Client: The target is the putative alkaline shock family protein YloU from Nocardiopsis, possibly one domain of it: MIEKAAARAVGEVPGARAARSRAARARVSGEVVLLRLRVEVDYPRPTRQVAQAVREHVKNRLEWITGKQVHHIDIEIAELVR

The starting antibody Fv, numbered sequentially along each chain, is: VH: DVQLQESGPSLVKPSQTLSLTCSVTGDSVTSRDWSWIRKFPGNRLEYMGYVLSAGLTAYNPSLKSRISITRDTSKNQYYLDLNSVTTEDTATYYCANWYADYWGQGTLVTVSA VL: DIVLTQSPATLSVTPGNSVSLSCRASQSVDIELHWYQQKSHESPRLLIKAISLRLSGIPSRFSGSGSGTDFTLSINSVETEDFGMYFCQQSYSRPLTFGGGTKLEIK

Consultant: Every structure and binding effect here is a computational judgement from a modelled interface, not a measurement.

Client: The first step combines heavy-chain p.Tyr50Phe with light-chain p.Asp30Thr/p.Tyr92Phe. Tyr50 hydrogen-bonds to the target's Glu12 backbone, Asp30 forms a salt bridge with target Arg8, and Tyr92 lies against that arginine. Is this neutral for binding?

Consultant: No, it's predicted to be highly detrimental, with no reliable pose. Two hydroxyls and a charge disappear together, so no single substitution can be blamed.

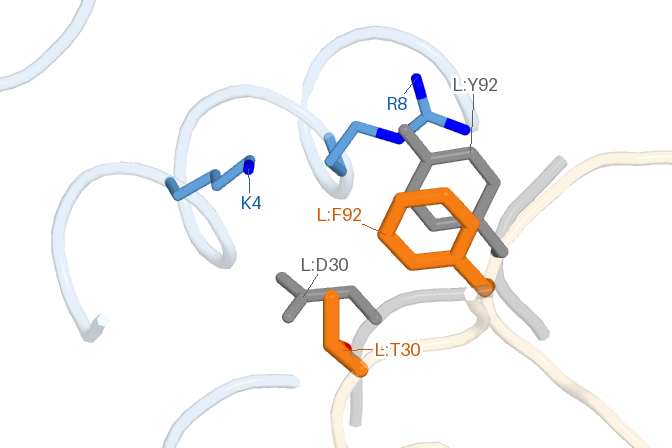
Light-chain p.Asp30Thr/p.Tyr92Phe near target Lys4 and Arg8, with old side chains gray, new ones orange and target residues blue. Only one of the repeated predictions is pictured each time, with dashes for its possible hydrogen bonds; a bond that most other predictions lack is treated as absent in the text.

Client: Heavy-chain Trp98, in CDR-H3, touches target Glu12, His57 and Arg61. Does p.Trp98Tyr leave affinity intact?

Consultant: Yes, predicted affinity holds. Tyrosine loses Arg61 but hydrogen-bonds to Glu12, perhaps an even trade. The baseline, our best design so far, stays unchanged.

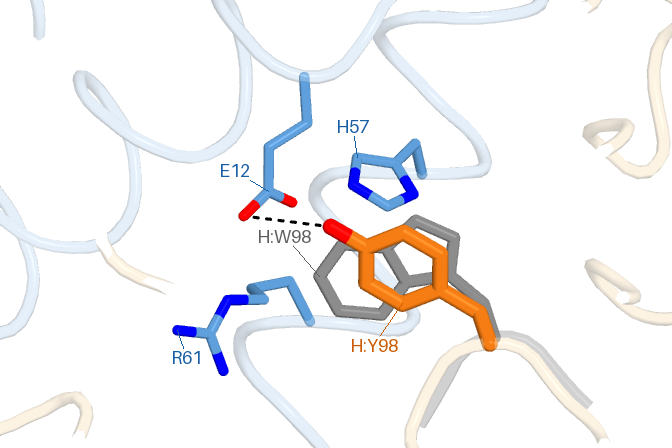
Heavy-chain p.Trp98Tyr with target Glu12, His57 and Arg61.

Client: Heavy-chain Ala54, in CDR-H2, touches target Ala53 and makes a backbone hydrogen bond to target Gln49. How does p.Ala54Ser affect the favourability of binding?

Consultant: It is essentially unaffected in the model. The Gln49 bond goes, but serine still meets Ala53, suggesting either small residue fits.

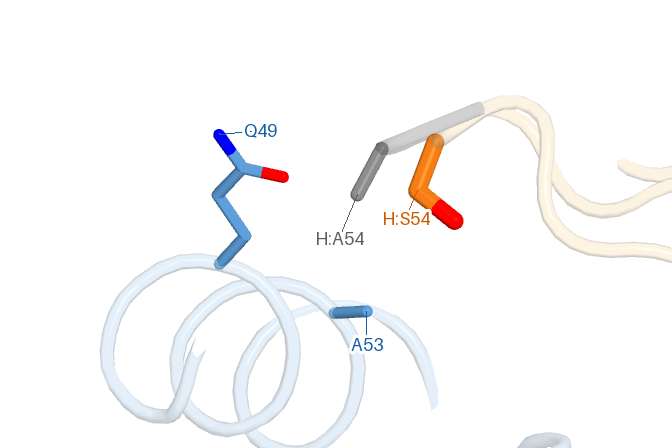
Heavy-chain p.Ala54Ser with target Gln49 and Ala53.

Client: Heavy-chain Leu52 rests on the target's loop residues Val13 and Pro14. Is p.Leu52His neutral?

Consultant: Yes, neutral by prediction. Histidine keeps only Pro14, while light-chain Arg94 gains contact with target Glu12, possibly compensating.

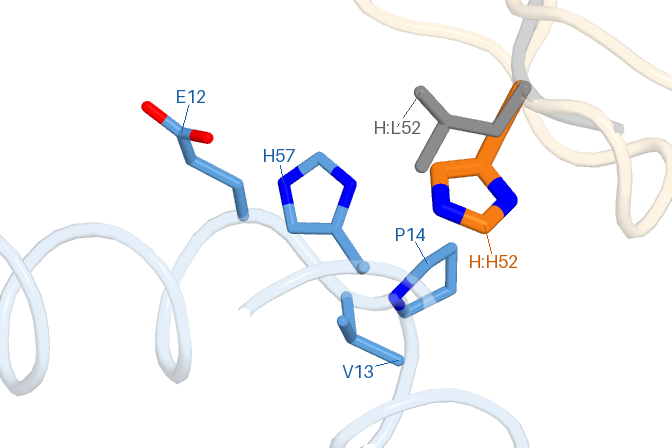
Heavy-chain p.Leu52His, with the old binder laid onto the new pose, by target Glu12, Val13, Pro14 and His57.

Client: Light-chain Ile31, in CDR-L1, contacts target Met1. Does affinity survive p.Ile31Val?

Consultant: Yes, it's expected to. Valine still reaches Met1, so the extra carbon seems dispensable.

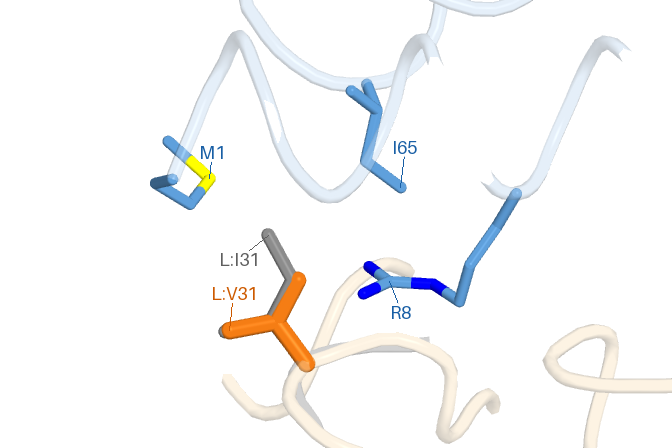
Light-chain p.Ile31Val with target Met1, Arg8 and Ile65.

Client: Light-chain Ala50, in CDR-L2, sits against target Ile65. What does p.Ala50Val do to favourability?

Consultant: The predictions leave it about level. Valine keeps that hydrophobic contact, though light-chain Leu46 loses target Trp64. A little extra bulk appears tolerable.

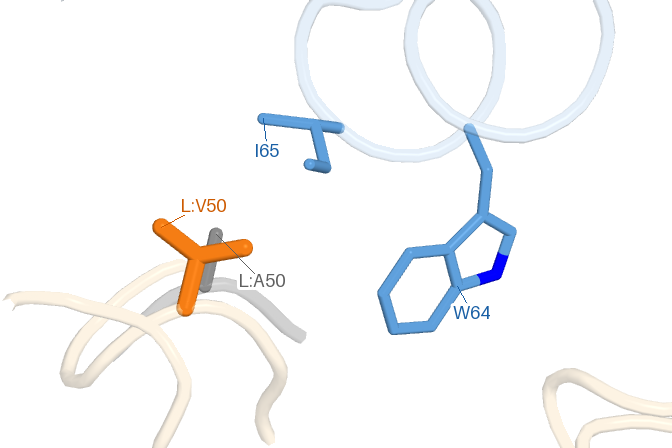
Light-chain p.Ala50Val with target Trp64 and Ile65.

Client: Heavy-chain Tyr99 touches target Asn60, Arg61 and Trp64, hydrogen-bonding to the backbones of the first two. Is p.Tyr99Thr neutral?

Consultant: Yes, it's computed to be, although threonine retains only the Trp64 contact. The contacts don't explain that tolerance. The baseline is still the starting design.

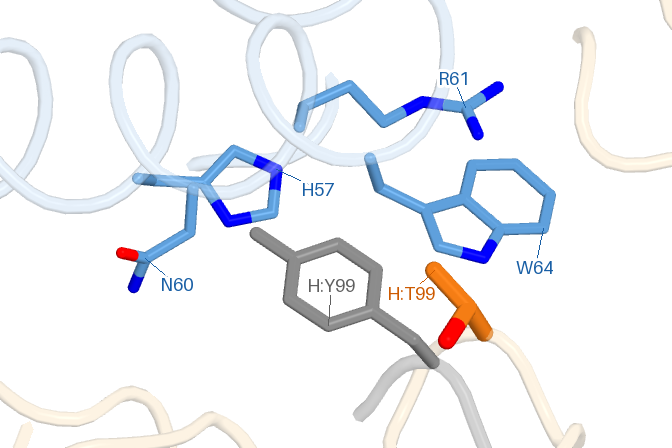
Heavy-chain p.Tyr99Thr with target His57, Asn60, Arg61 and Trp64.

Client: Heavy-chain Thr57, in CDR-H2, only grazes target Pro14. Does p.Thr57Ser leave affinity as it is?

Consultant: No, predicted affinity increases greatly, making this the new baseline. Serine also just grazes Pro14. Elsewhere, heavy-chain Tyr50 settles against target Glu12 and light-chain Ile31 and Glu32 against target Ile65, while light-chain Ser91 loses a hydrogen bond to target Arg61. Removing the methyl may let the antibody sit differently, but local contacts don't explain the gain.

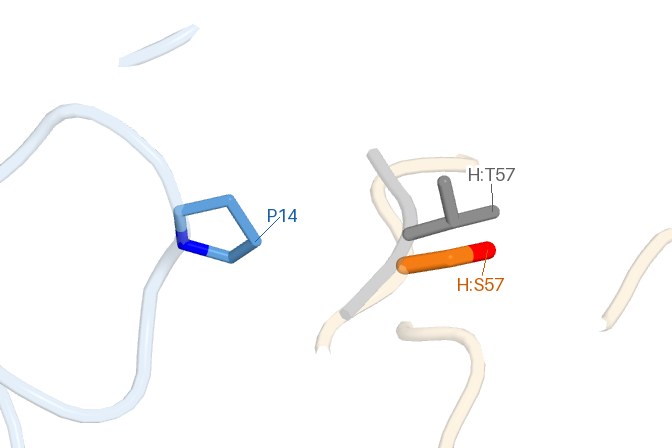
Heavy-chain p.Thr57Ser with target Pro14.

Client: Next, heavy-chain p.Ala54Ser/p.Trp98Tyr joins light-chain p.Leu96Thr. Ala54 touches target Ala53, Trp98 touches target Glu12, His57 and Arg61, and Leu96 has no consistent partner. How does favourability respond?

Consultant: It goes up in the model, and all three enter the baseline. Ser54 keeps Ala53, Tyr98 hydrogen-bonds to Glu12 and touches His57, and Thr96 makes no stable contact. The new bond may outweigh losses such as heavy-chain Asp33's bond to target His57, but this step cannot apportion credit.

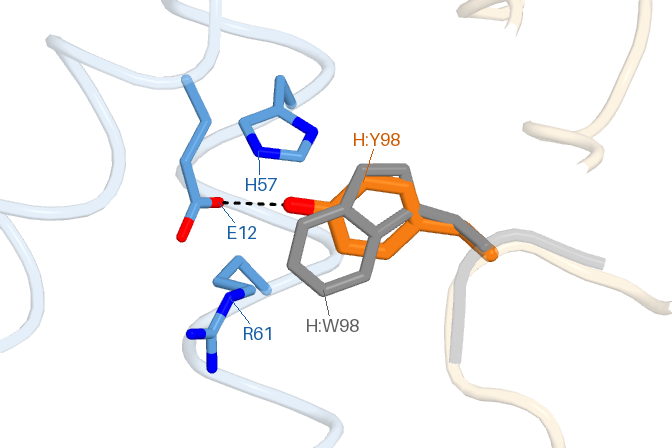
Heavy-chain p.Trp98Tyr with target Glu12, His57 and Arg61.

Client: Light-chain Tyr92, in CDR-L3, lies against target Arg8. Is p.Tyr92Trp neutral?

Consultant: Yes, the prediction is neutral, and the baseline stands. Tryptophan keeps Arg8, adds a backbone hydrogen bond to it and reaches target Lys4. Light-chain Asp30 and Glu32 lose their Arg8 salt bridges, however, which may cancel the gains.

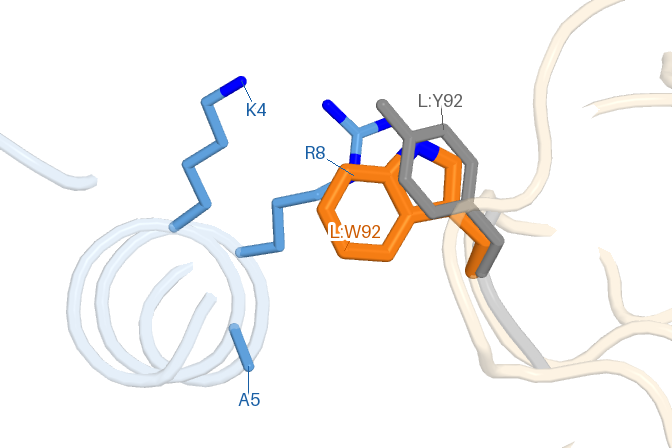
Light-chain p.Tyr92Trp with target Lys4, Ala5 and Arg8.

Client: Heavy-chain Tyr98 now hydrogen-bonds to target Glu12 and touches target His57. Does the reversion p.Tyr98Trp preserve affinity?

Consultant: No, predicted affinity drops. Tryptophan regains Arg61 but loses the Glu12 bond, and heavy-chain Asp101's bond to target Trp64 also goes. Since these residues tied earlier, tyrosine's advantage probably depends on the surrounding substitutions.

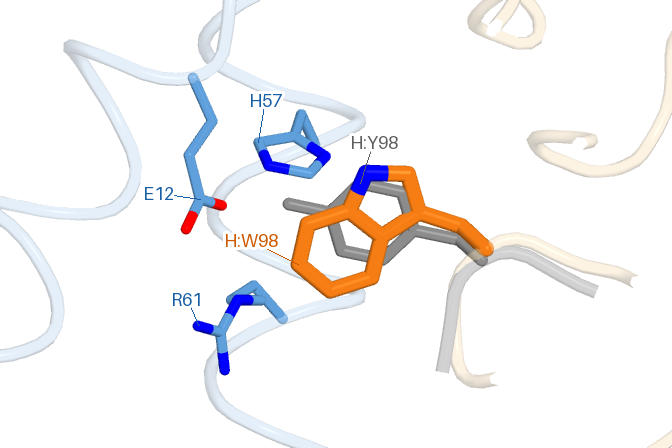
Heavy-chain p.Tyr98Trp with target Glu12, His57 and Arg61.

Client: Heavy-chain Ser53 hydrogen-bonds to Glu56, on a target helix. How is favourability affected by p.Ser53Tyr?

Consultant: It's predicted to go down. Tyrosine keeps the bond and adds packing against Glu56, so the contacts don't account for the decline. The ring may be awkward to accommodate.

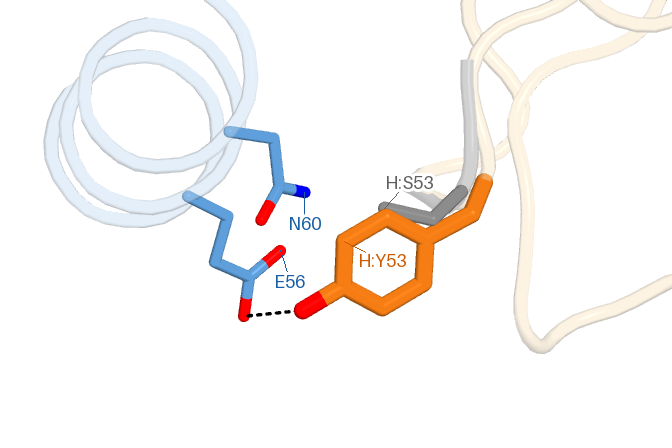
Heavy-chain p.Ser53Tyr with target Glu56 and Asn60.

Client: In the light chain, Ile31 touches target Ile65, His34 touches target Trp64, and Ser91 makes a backbone hydrogen bond to target Arg61. Is p.Ile31Ala/p.His34Pro/p.Ser91Tyr neutral?

Consultant: No, it's modelled as severely detrimental. Ala31 meets Met1 instead, Pro34 loses Trp64, and Tyr91 only brushes Glu12 and Arg61. The grip on that helix probably loosens, and proline may distort the antibody's backbone, but their shares are inseparable.

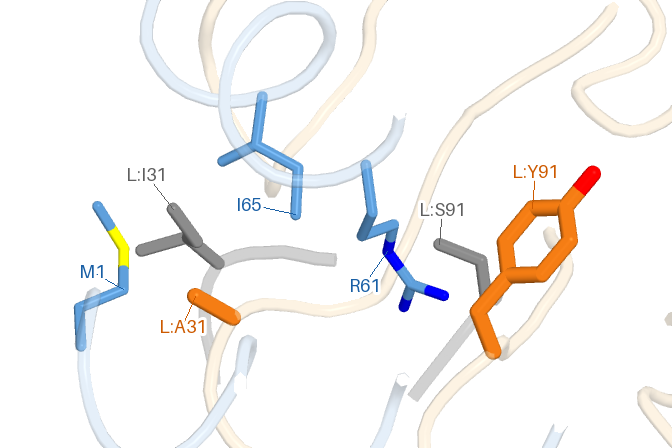
Light-chain p.Ile31Ala/p.Ser91Tyr with target Met1, Arg61 and Ile65.

Client: Light-chain Ala50 still contacts target Ile65. Does affinity stay intact with p.Ala50Trp?

Consultant: No, predicted affinity falls steeply, and no trustworthy pose emerges. Given that valine was tolerated, the much larger indole probably exceeds the available space.

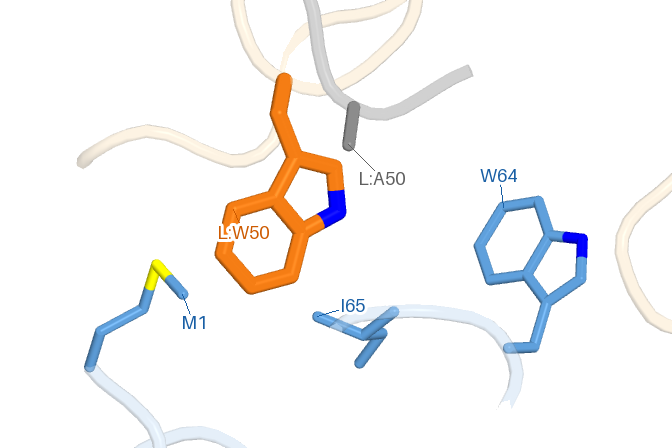
Light-chain p.Ala50Trp with target Met1, Trp64 and Ile65.

Client: Heavy-chain Asp101, in CDR-H3, hydrogen-bonds to target Trp64. What happens to favourability with p.Asp101Glu?

Consultant: It rises in the predictions, and this becomes the baseline. Glutamate keeps the bond and also lies against Trp64. Its extra methylene probably provides the reach to do both.

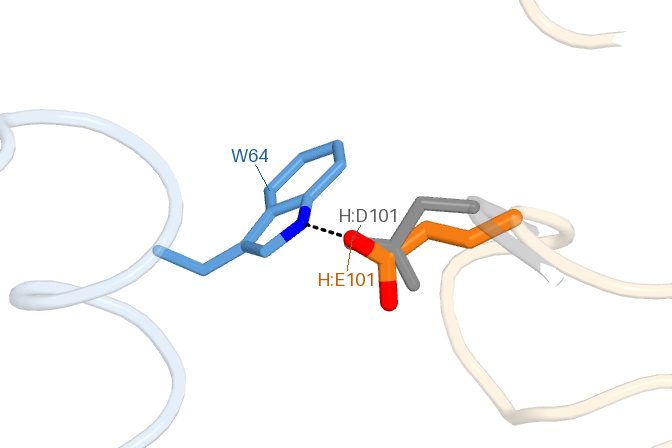
Heavy-chain p.Asp101Glu with target Trp64.

Client: Heavy-chain Tyr50 rests against target Glu12 and hydrogen-bonds to its backbone. Is p.Tyr50Arg neutral?

Consultant: No, it's predicted to be strongly detrimental. Arginine keeps the backbone bond but loses the packing, and forms no salt bridge with Glu12. A flexible, charged chain seems a poor replacement for the ring.

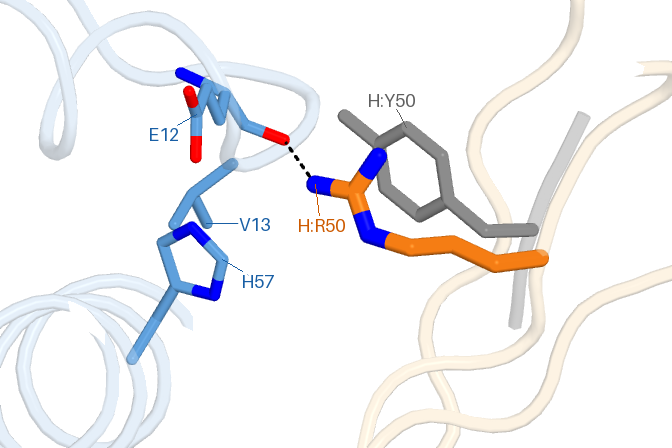
Heavy-chain p.Tyr50Arg with target Glu12, Val13 and His57.

Client: Which design is best overall?

Consultant: The one carrying heavy-chain p.Ala54Ser/p.Thr57Ser/p.Trp98Tyr/p.Asp101Glu and light-chain p.Leu96Thr. It is predicted to bind far better than the start, with a confidently modelled interface: VH: DVQLQESGPSLVKPSQTLSLTCSVTGDSVTSRDWSWIRKFPGNRLEYMGYVLSSGLSAYNPSLKSRISITRDTSKNQYYLDLNSVTTEDTATYYCANYYAEYWGQGTLVTVSA VL: DIVLTQSPATLSVTPGNSVSLSCRASQSVDIELHWYQQKSHESPRLLIKAISLRLSGIPSRFSGSGSGTDFTLSINSVETEDFGMYFCQQSYSRPTTFGGGTKLEIK

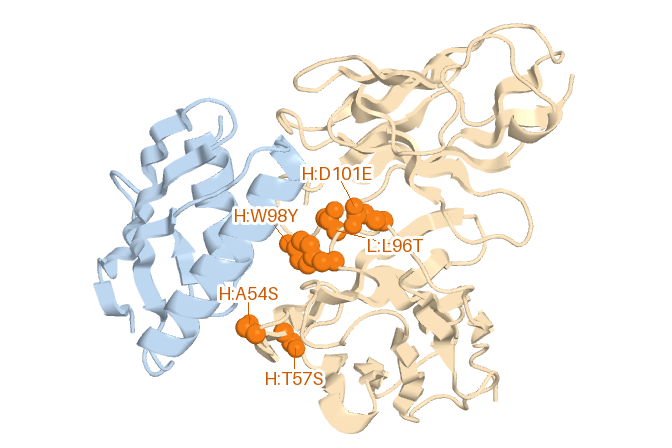
The final complex, with the target pale blue, the binder pale orange and side chains that differ from the start as orange spheres.

Client: What does this target want from a binder?

Consultant: The predictions favour tyrosines at heavy-chain 50 and 98, hydrogen-bonding to target Glu12's backbone and side chain respectively. Around target Trp64, they favour glutamate at heavy-chain 101, alongside light-chain His34 and Lys49. Light-chain Glu32 pairs with target Arg8 and Arg61, and an aromatic at light-chain 92 covers Arg8, though Glu32, His34 and Lys49 are never varied alone.

Modest hydrophobic residues at light-chain 31 and 50 suit target Met1 and Ile65. Serine is preferred at heavy-chain 53 and 57, while heavy-chain 52, 54 and 99 accept the alternatives tried.

The predictions argue against large rings at light-chain 50 or heavy-chain 53, arginine at heavy-chain 50, and stripping several contacts from the target's helices at once.